The target is a helix-turn-helix protein from Alicyclobacillus.

Target sequence: MNSVVERIEKLRASRGVMKRQISLVCGKDASWYSKILSGERRLNIDDLEKISEYFGVHPCYFFSSIVDE

Starting nanobody (numbered sequentially, not by an antibody scheme): QVQLVESGGGLVQAGDSLTLSCAASGRTSDIGLYGWFRQHPGKEREFVASIFVSSGRTYYADSVKGRFTISRDDVKNMVYLQMNSLKPEDTAVYYCAAVGYELWNGDNPNFDYWGQGTQVTVSS

Co-folded model of the target and the binder:
Amino acid sequence: MNSVVERIEKLRASRGVMKRQISLVCGKDASWYSKILSGERRLNIDDLEKISEYFGVHPCYFFSSIVDE
Amino acid sequence: QVQLVESGGGLVQAGDSLTLSCAASGRTSDIGLYGWFRQHPGKEREFVASIFVSSGRTYYADSVKGRFTISRDDVKNMVYLQMNSLKPEDTAVYYCAAVGYELWNGDNPNFDYWGQGTQVTVSS
């Protein structure tokens, strides 16, 4: 899938980073990222910026400027 | 709803400079990120530059780093792309785009709002 959240999750898993670590990076409680994955909570642009800085990737890494699918 | 309107495109010679403008109107207070993208003839749209509204941080594609500068005027709701040392390879339709502060959790990871585009042509 191509959602921003799914792209974050793919990168997290590939780097062996725990879900609670993403929550901590964003200044949230440990379960917050799991709620983002479930759709219970919504990710915002400030969260995305923090996550991208943590992974050392360009923030637009998680966006598709072109969606063919 | 947010509307984005680009302007400032045109025909220039290699080595010239050009400034693109993007006027944002509507519910612009809900925007968290602005970007510039471009589409070369027969190719897919590609990222050029972006600016975060809250932090003011900017990011650039490697192909334009050092030559292009994105900036924003908060009061006027304008986003600019200063393009210096233009090359024929920069020839493209340039699009202003924006993403709301609350991100979509749906299947589409694209920017939410897009302008109609402005043509930049760089002759050798």

All structures and binding effects here were computed, and nothing was measured at the bench.

The first mutant was L33N/Y101F. Binder L33, in CDR1, lay against target I45, while Y101, in CDR3, covered target N44, I45 and D46 and hydrogen-bonded with each. The mutant was predicted to bind worse than the starting design. F101 kept the packing and the backbone bond to I45 but lost the bonds to N44 and D46. Placing polar N33 against hydrophobic I45 may have been costly, though the two effects could not be separated.

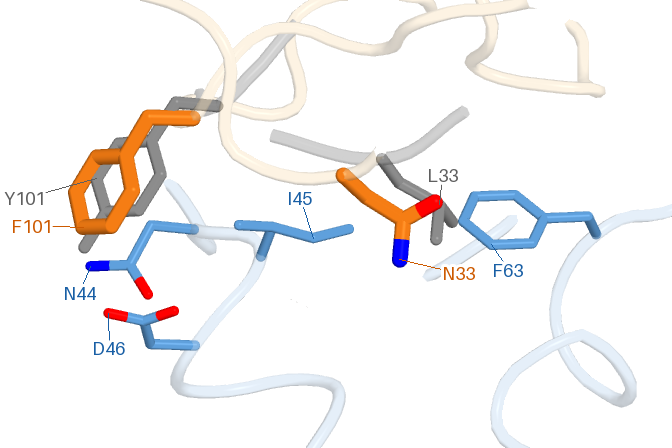
L33N/Y101F near target N44, I45, D46 and F63, with old side chains gray, new ones orange and target residues blue. The close-ups each come from a single predicted structure, whose polar contacts are dashed; some don't hold up in repeat predictions, and the text doesn't count them.

E102N removed a charge from a CDR3 residue that only grazed target R42, L43 and N44. Predicted binding hardly moved. N102 settled against R42, and the acid had apparently contributed little despite the nearby arginine.

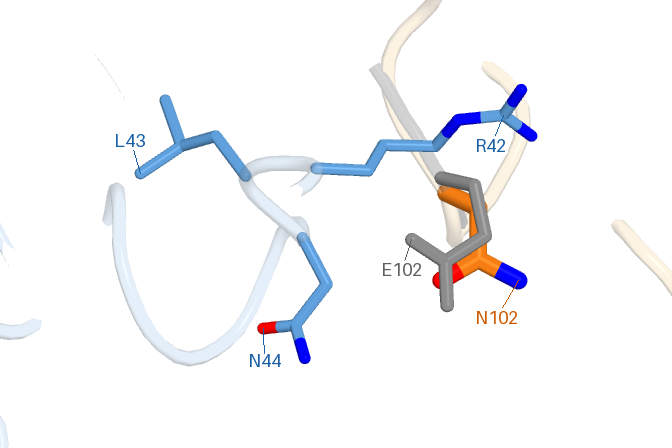
E102N beside target R42, L43 and N44.

S55N/L103H changed a CDR2 serine hydrogen-bonded to target E49 and a CDR3 leucine that touched target L43, N44, I45 and L48, with a backbone bond to L43. The complex was predicted to be about as stable as before. N55 kept the E49 bond, but H103 gave up the leucine's contacts. New hydrogen bonds from binder S54 and Y59 to target D46 and E49 may have compensated.

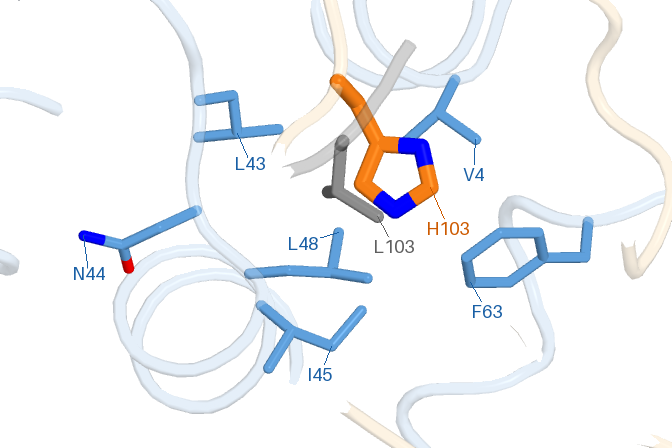
L103H with target V4, L43, N44, I45, L48 and F63.

R57P/Y59I altered CDR2, where R57 formed salt bridges with target E49 and E53, and Y59 rested on target H58 and P59. The pair was predicted to destabilize the complex. P57 merely packed against E49, while I59 kept the tyrosine's partners. Proline may have strained the backbone, or isoleucine may have covered the surface less well than a ring.

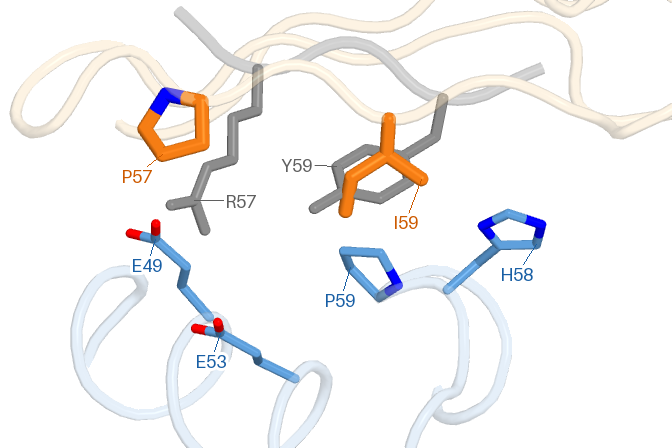
R57P/Y59I near target E49, E53, H58 and P59.

F52Y/R57K made conservative changes to that same arginine and to the CDR2 ring lying over target I45, E49 and P59. No real change in binding was predicted. Y52 touched the same residues and K57 kept the E53 salt bridge, suggesting room for a hydroxyl and little need for the bridge to E49.

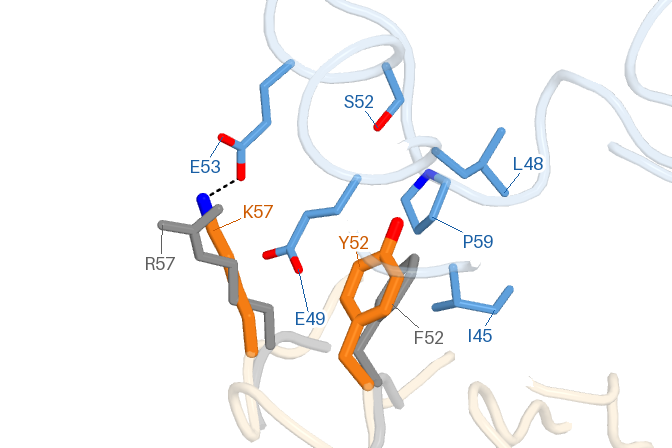
F52Y/R57K with target I45, E49, E53 and P59.

V99Y/P109F enlarged two CDR3 residues. V99 had touched target I45 and F63, and P109 had sat against target N2, S3 and S64, with a backbone bond to S64. This mutant was predicted to bind worse. Y99 lost F63, and F109 moved onto V4 while adding a backbone bond to S65. One or both rings were probably too bulky for the space.

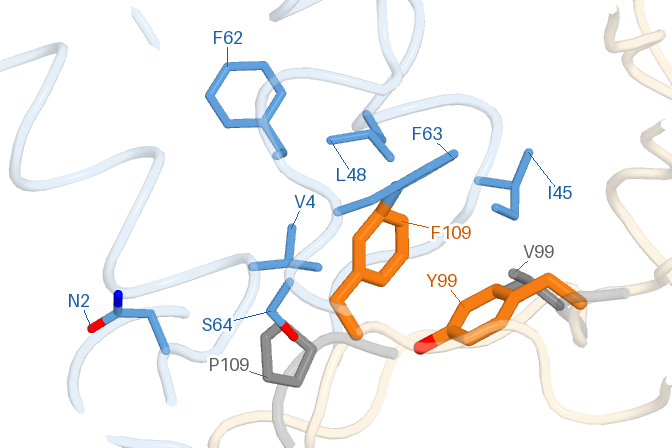
V99Y/P109F near target N2, V4, I45, F63 and S64.

In L33I/G100K, both original residues were next to target I45, the CDR1 leucine firmly and the CDR3 glycine only marginally. Predicted binding was essentially unchanged, so the starting design remained the current lead. I33 kept I45 and also reached F63, as suits a hydrophobic side chain, while K100 made almost no contact.

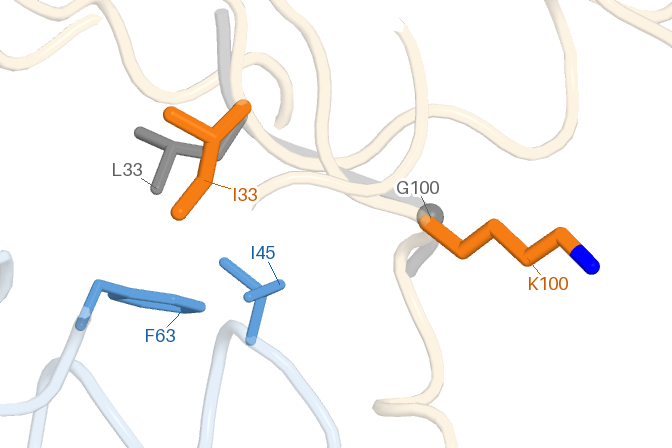
L33I/G100K beside target I45 and F63.

D107G removed a CDR3 side chain that brushed target M1 and S3. It was predicted to stabilize the complex and became the current lead. G107 formed a backbone hydrogen bond with target V4, binder G106 formed backbone bonds with V4 and V5, and binder P109 reached target R7. Glycine's small size and flexibility probably let the loop pair with the start of the target's first helix.

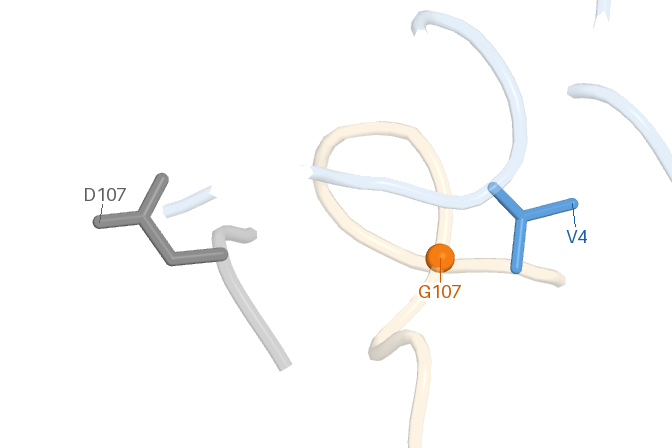
D107G beside target V4, with the old binder superimposed on the new pose.

P109S replaced the CDR3 proline, which now lay against target M1, N2 and R7. Binding was predicted to be worse than for the current lead. S109 hydrogen-bonded to N2, but the backbone bonds of binder G106 and G107 to V4 and V5 disappeared. The rigid proline may have held the glycines in position.

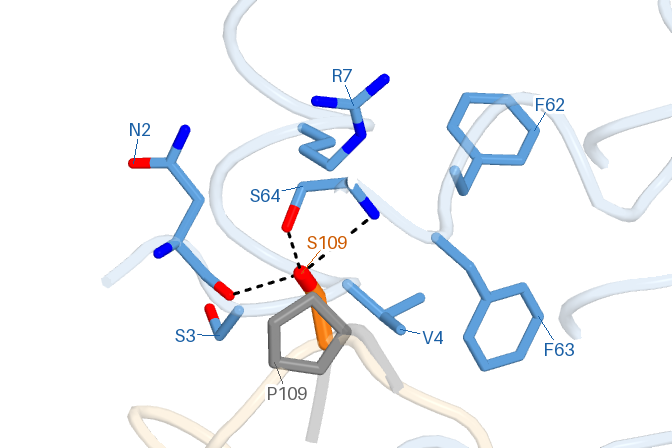
P109S with target N2, S3, V4, R7 and S64.

G106E put a charged side chain on the CDR3 glycine whose backbone bonded to target V4 and V5. The model predicted a less stable complex. E106 only skimmed target N2, and neighbouring G107 lost its bond too. The pairing likely needed a shape or closeness that glutamate could not provide.

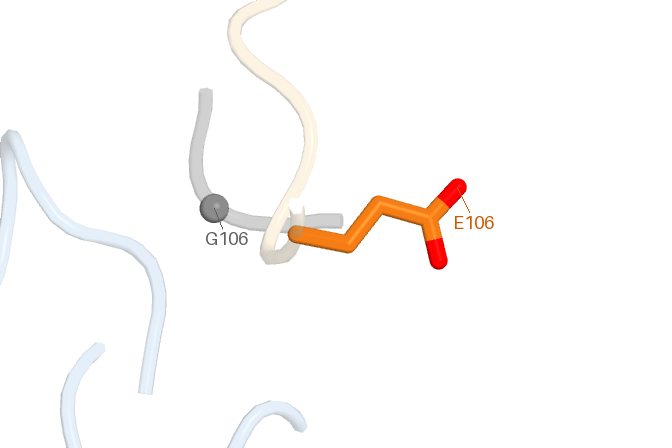
G106E, with the old binder superimposed on the new pose and no target residue near enough to draw.

S54T/L103I introduced branching close to the backbone at two sites. CDR2 S54 was loosely next to target D46, and CDR3 L103 packed against target L43 and bonded to its backbone. The mutant was predicted to bind worse. T54 stayed peripheral, and I103 touched more of the target, including V4, I45 and L48. However, binder G106 lost its backbone bonds and Y101 its packing on I45, so the extra contact may have come at the expense of loop shape.

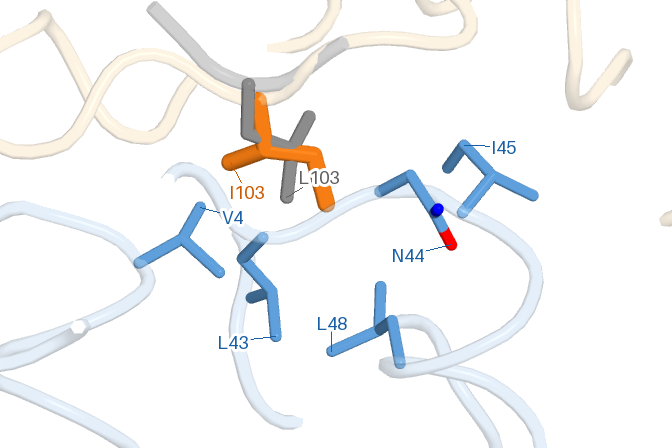
L103I among target V4, L43, N44, I45 and L48.

W104Y/G107T changed the CDR3 tryptophan resting on target R42 and the glycine bonded to target V4. Together they were predicted to destabilize the complex. Y104 still lay on R42, but neither T107 nor binder G106 bonded to V4. Threonine's bulk seems the likelier cause, although it was not tested alone.

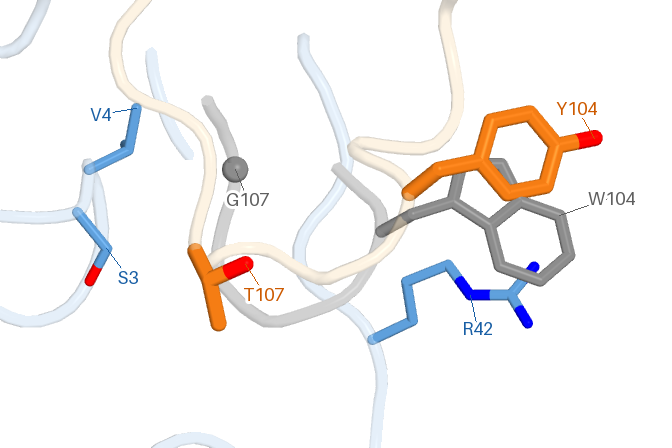
W104Y/G107T near target S3, V4 and R42.

N105L swapped a CDR3 asparagine that had only a faint contact with target S3. The prediction was for worse binding. L105 found little to touch beyond the edge of R42, and both binder glycines, G106 and G107, lost their bonds to the target. Asparagine often favors turns, so it may have mattered for loop geometry.

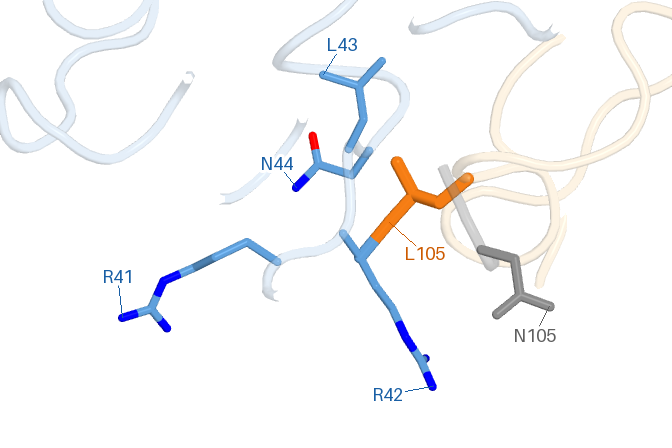
N105L near target R41, R42, L43 and N44, with the old binder superimposed on the new pose.

N105L/N108M repeated that mutation and also replaced a CDR3 asparagine at the fringe of target M1, V4 and F63. This mutant, too, was predicted to bind worse. L105 now packed against target V5, but M108 made almost no contact, binder W104 left R42, and G106 again lost its backbone bonds. Added hydrophobic contact apparently could not replace that pairing.

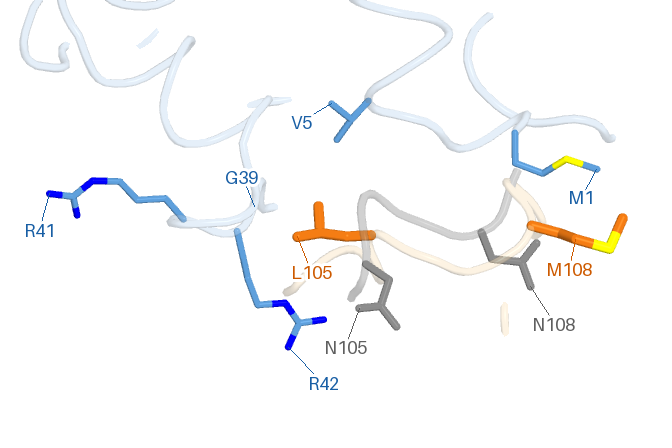
N105L/N108M with target M1, V5, R41 and R42.

E102N/W104S combined the earlier change at the edge of target R42, L43 and N44 with removal of the CDR3 ring lying on R42. The mutant was predicted to bind better and took over as the current lead. S104 hydrogen-bonded to R42, binder L33 gained target F63, and N102 remained peripheral. A small polar group may suit this arginine better than tryptophan. E102N had been neutral alone, which hints at W104S, but that test predated D107G.

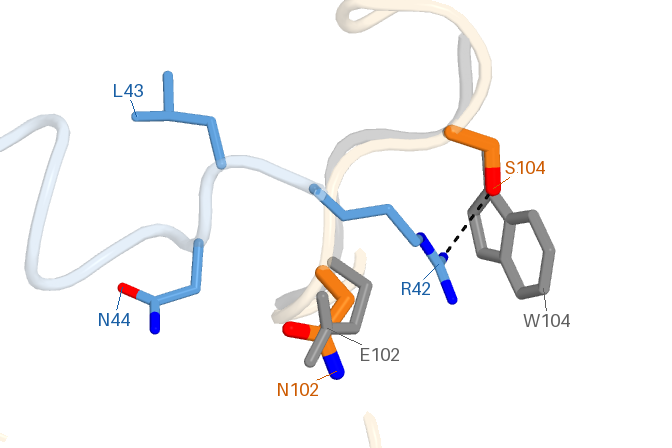
E102N/W104S beside target R42, L43 and N44.

S104G/F111S trimmed the new serine bonded to target R42 and the CDR3 phenylalanine packed against target C60 and F63. The complex was predicted to be less stable. The binder shifted, G104 lost the hydrogen bond, and S111 had no lasting contact. Binder V99 also left F63, and G107 let go of V4. Removing a ring from the hydrophobic patch plausibly unseated the loop, though the extra glycine may have contributed.

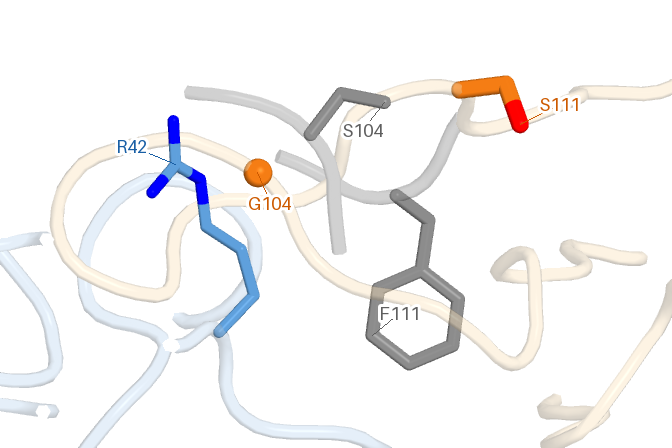
S104G/F111S with target R42, the old binder superimposed on the new pose.

L103Y enlarged the CDR3 leucine that touched target V4 and L43 and bonded to the L43 backbone. It was predicted to bind far worse. Y103 kept that bond and reached F63, but lost the packing on L43. Binder S104 lost its bond to R42, and G106 its bonds to V4 and V5. With the loop now paired to the first helix, the large ring probably pushed its neighbours out of place.

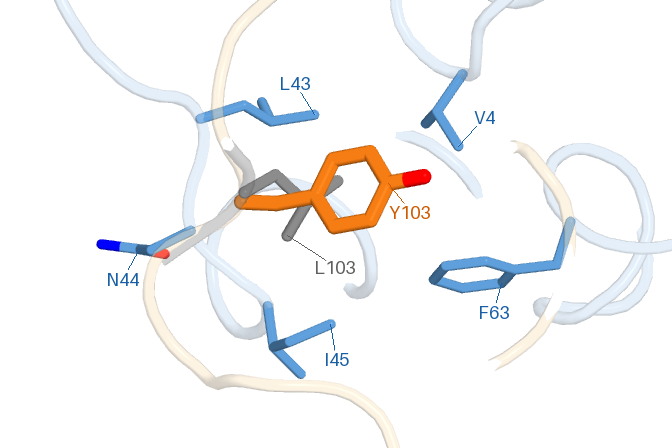
L103Y among target V4, L43, N44, I45 and F63.

R57E reversed the charge of the CDR2 residue bridging target E49 and E53. Even so, predicted binding stayed about level. E57 made only a glancing contact with E49, and the bond from binder S104 to R42 also vanished. The salt bridges were evidently worth little, perhaps because water competes for them. In hindsight, their loss probably did not explain the R57P/Y59I result.

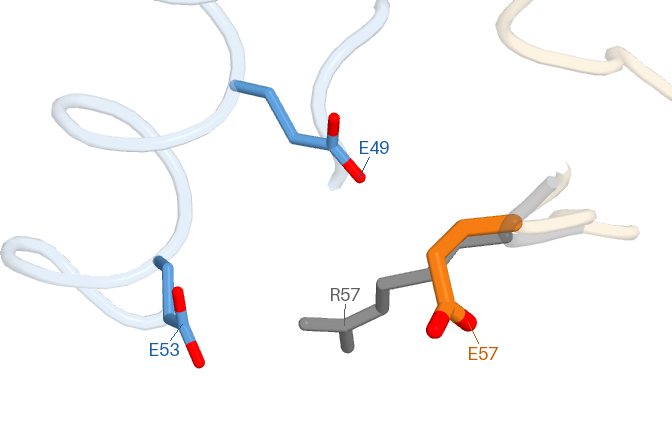
R57E beside target E49 and E53.

Y101F/F111Y removed a hydroxyl from one CDR3 ring and added one to another. Y101 had covered and hydrogen-bonded to target N44, I45 and D46, while F111 had touched target C60 and F63. The mutant was predicted to stabilize the complex and became the current lead. F101 kept its packing and its backbone bond to I45, and Y111 kept F63. In the framework, binder F37 gained packing on target V67 and R45 a backbone bond to it. These gains may have outweighed binder E44 approaching the like-charged target D68, and binder L33 and V99 leaving I45. Neither mutation could be credited alone, but the result suggests L33N was the liability in the first mutant.

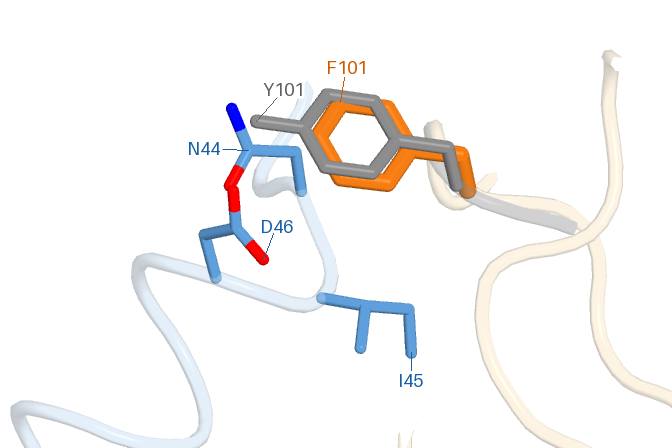
Y101F against target N44, I45 and D46.

The best design carried Y101F/E102N/W104S/D107G/F111Y. It was predicted to bind far better than the starting nanobody, with a confidently modelled interface.

Final sequence: QVQLVESGGGLVQAGDSLTLSCAASGRTSDIGLYGWFRQHPGKEREFVASIFVSSGRTYYADSVKGRFTISRDDVKNMVYLQMNSLKPEDTAVYYCAAVGFNLSNGGNPNYDYWGQGTQVTVSS

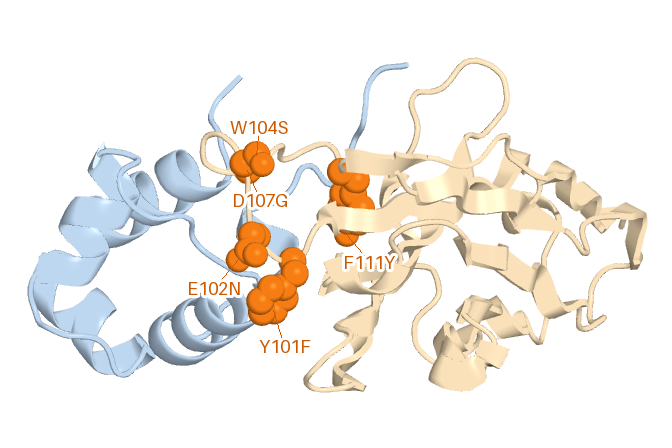
The final complex, with the target pale blue, the binder pale orange and side chains that differ from the start as orange spheres.

Overall, the predictions favor a binder that covers the hydrophobic surface around target I45 and F63 and pairs backbone to backbone with the segments nearby. That meant an aromatic ring at binder 101 over target N44 to D46, another at 111 against F63, and leucine at 103 between V4, L43 and I45. Glycines at 106 and 107 bonded to target V4 and V5, apparently supported by binder N105 and P109, and serine at 104 was part of an improved design. Binder F52 and Y59 covered the area around target P59, while framework F37, R45, F47 and W114 held the target's tail at S65 and V67.

Charge at binder 57 mattered little. The predictions disfavor side chains on the two glycines, tyrosine at 103, leucine at 105 and replacing P109, and less certainly a polar residue at 33 or a small one at 111. After D107G, every mutant predicted to bind worse had lost some of the glycines' backbone pairing with the target, even when it gained contacts elsewhere.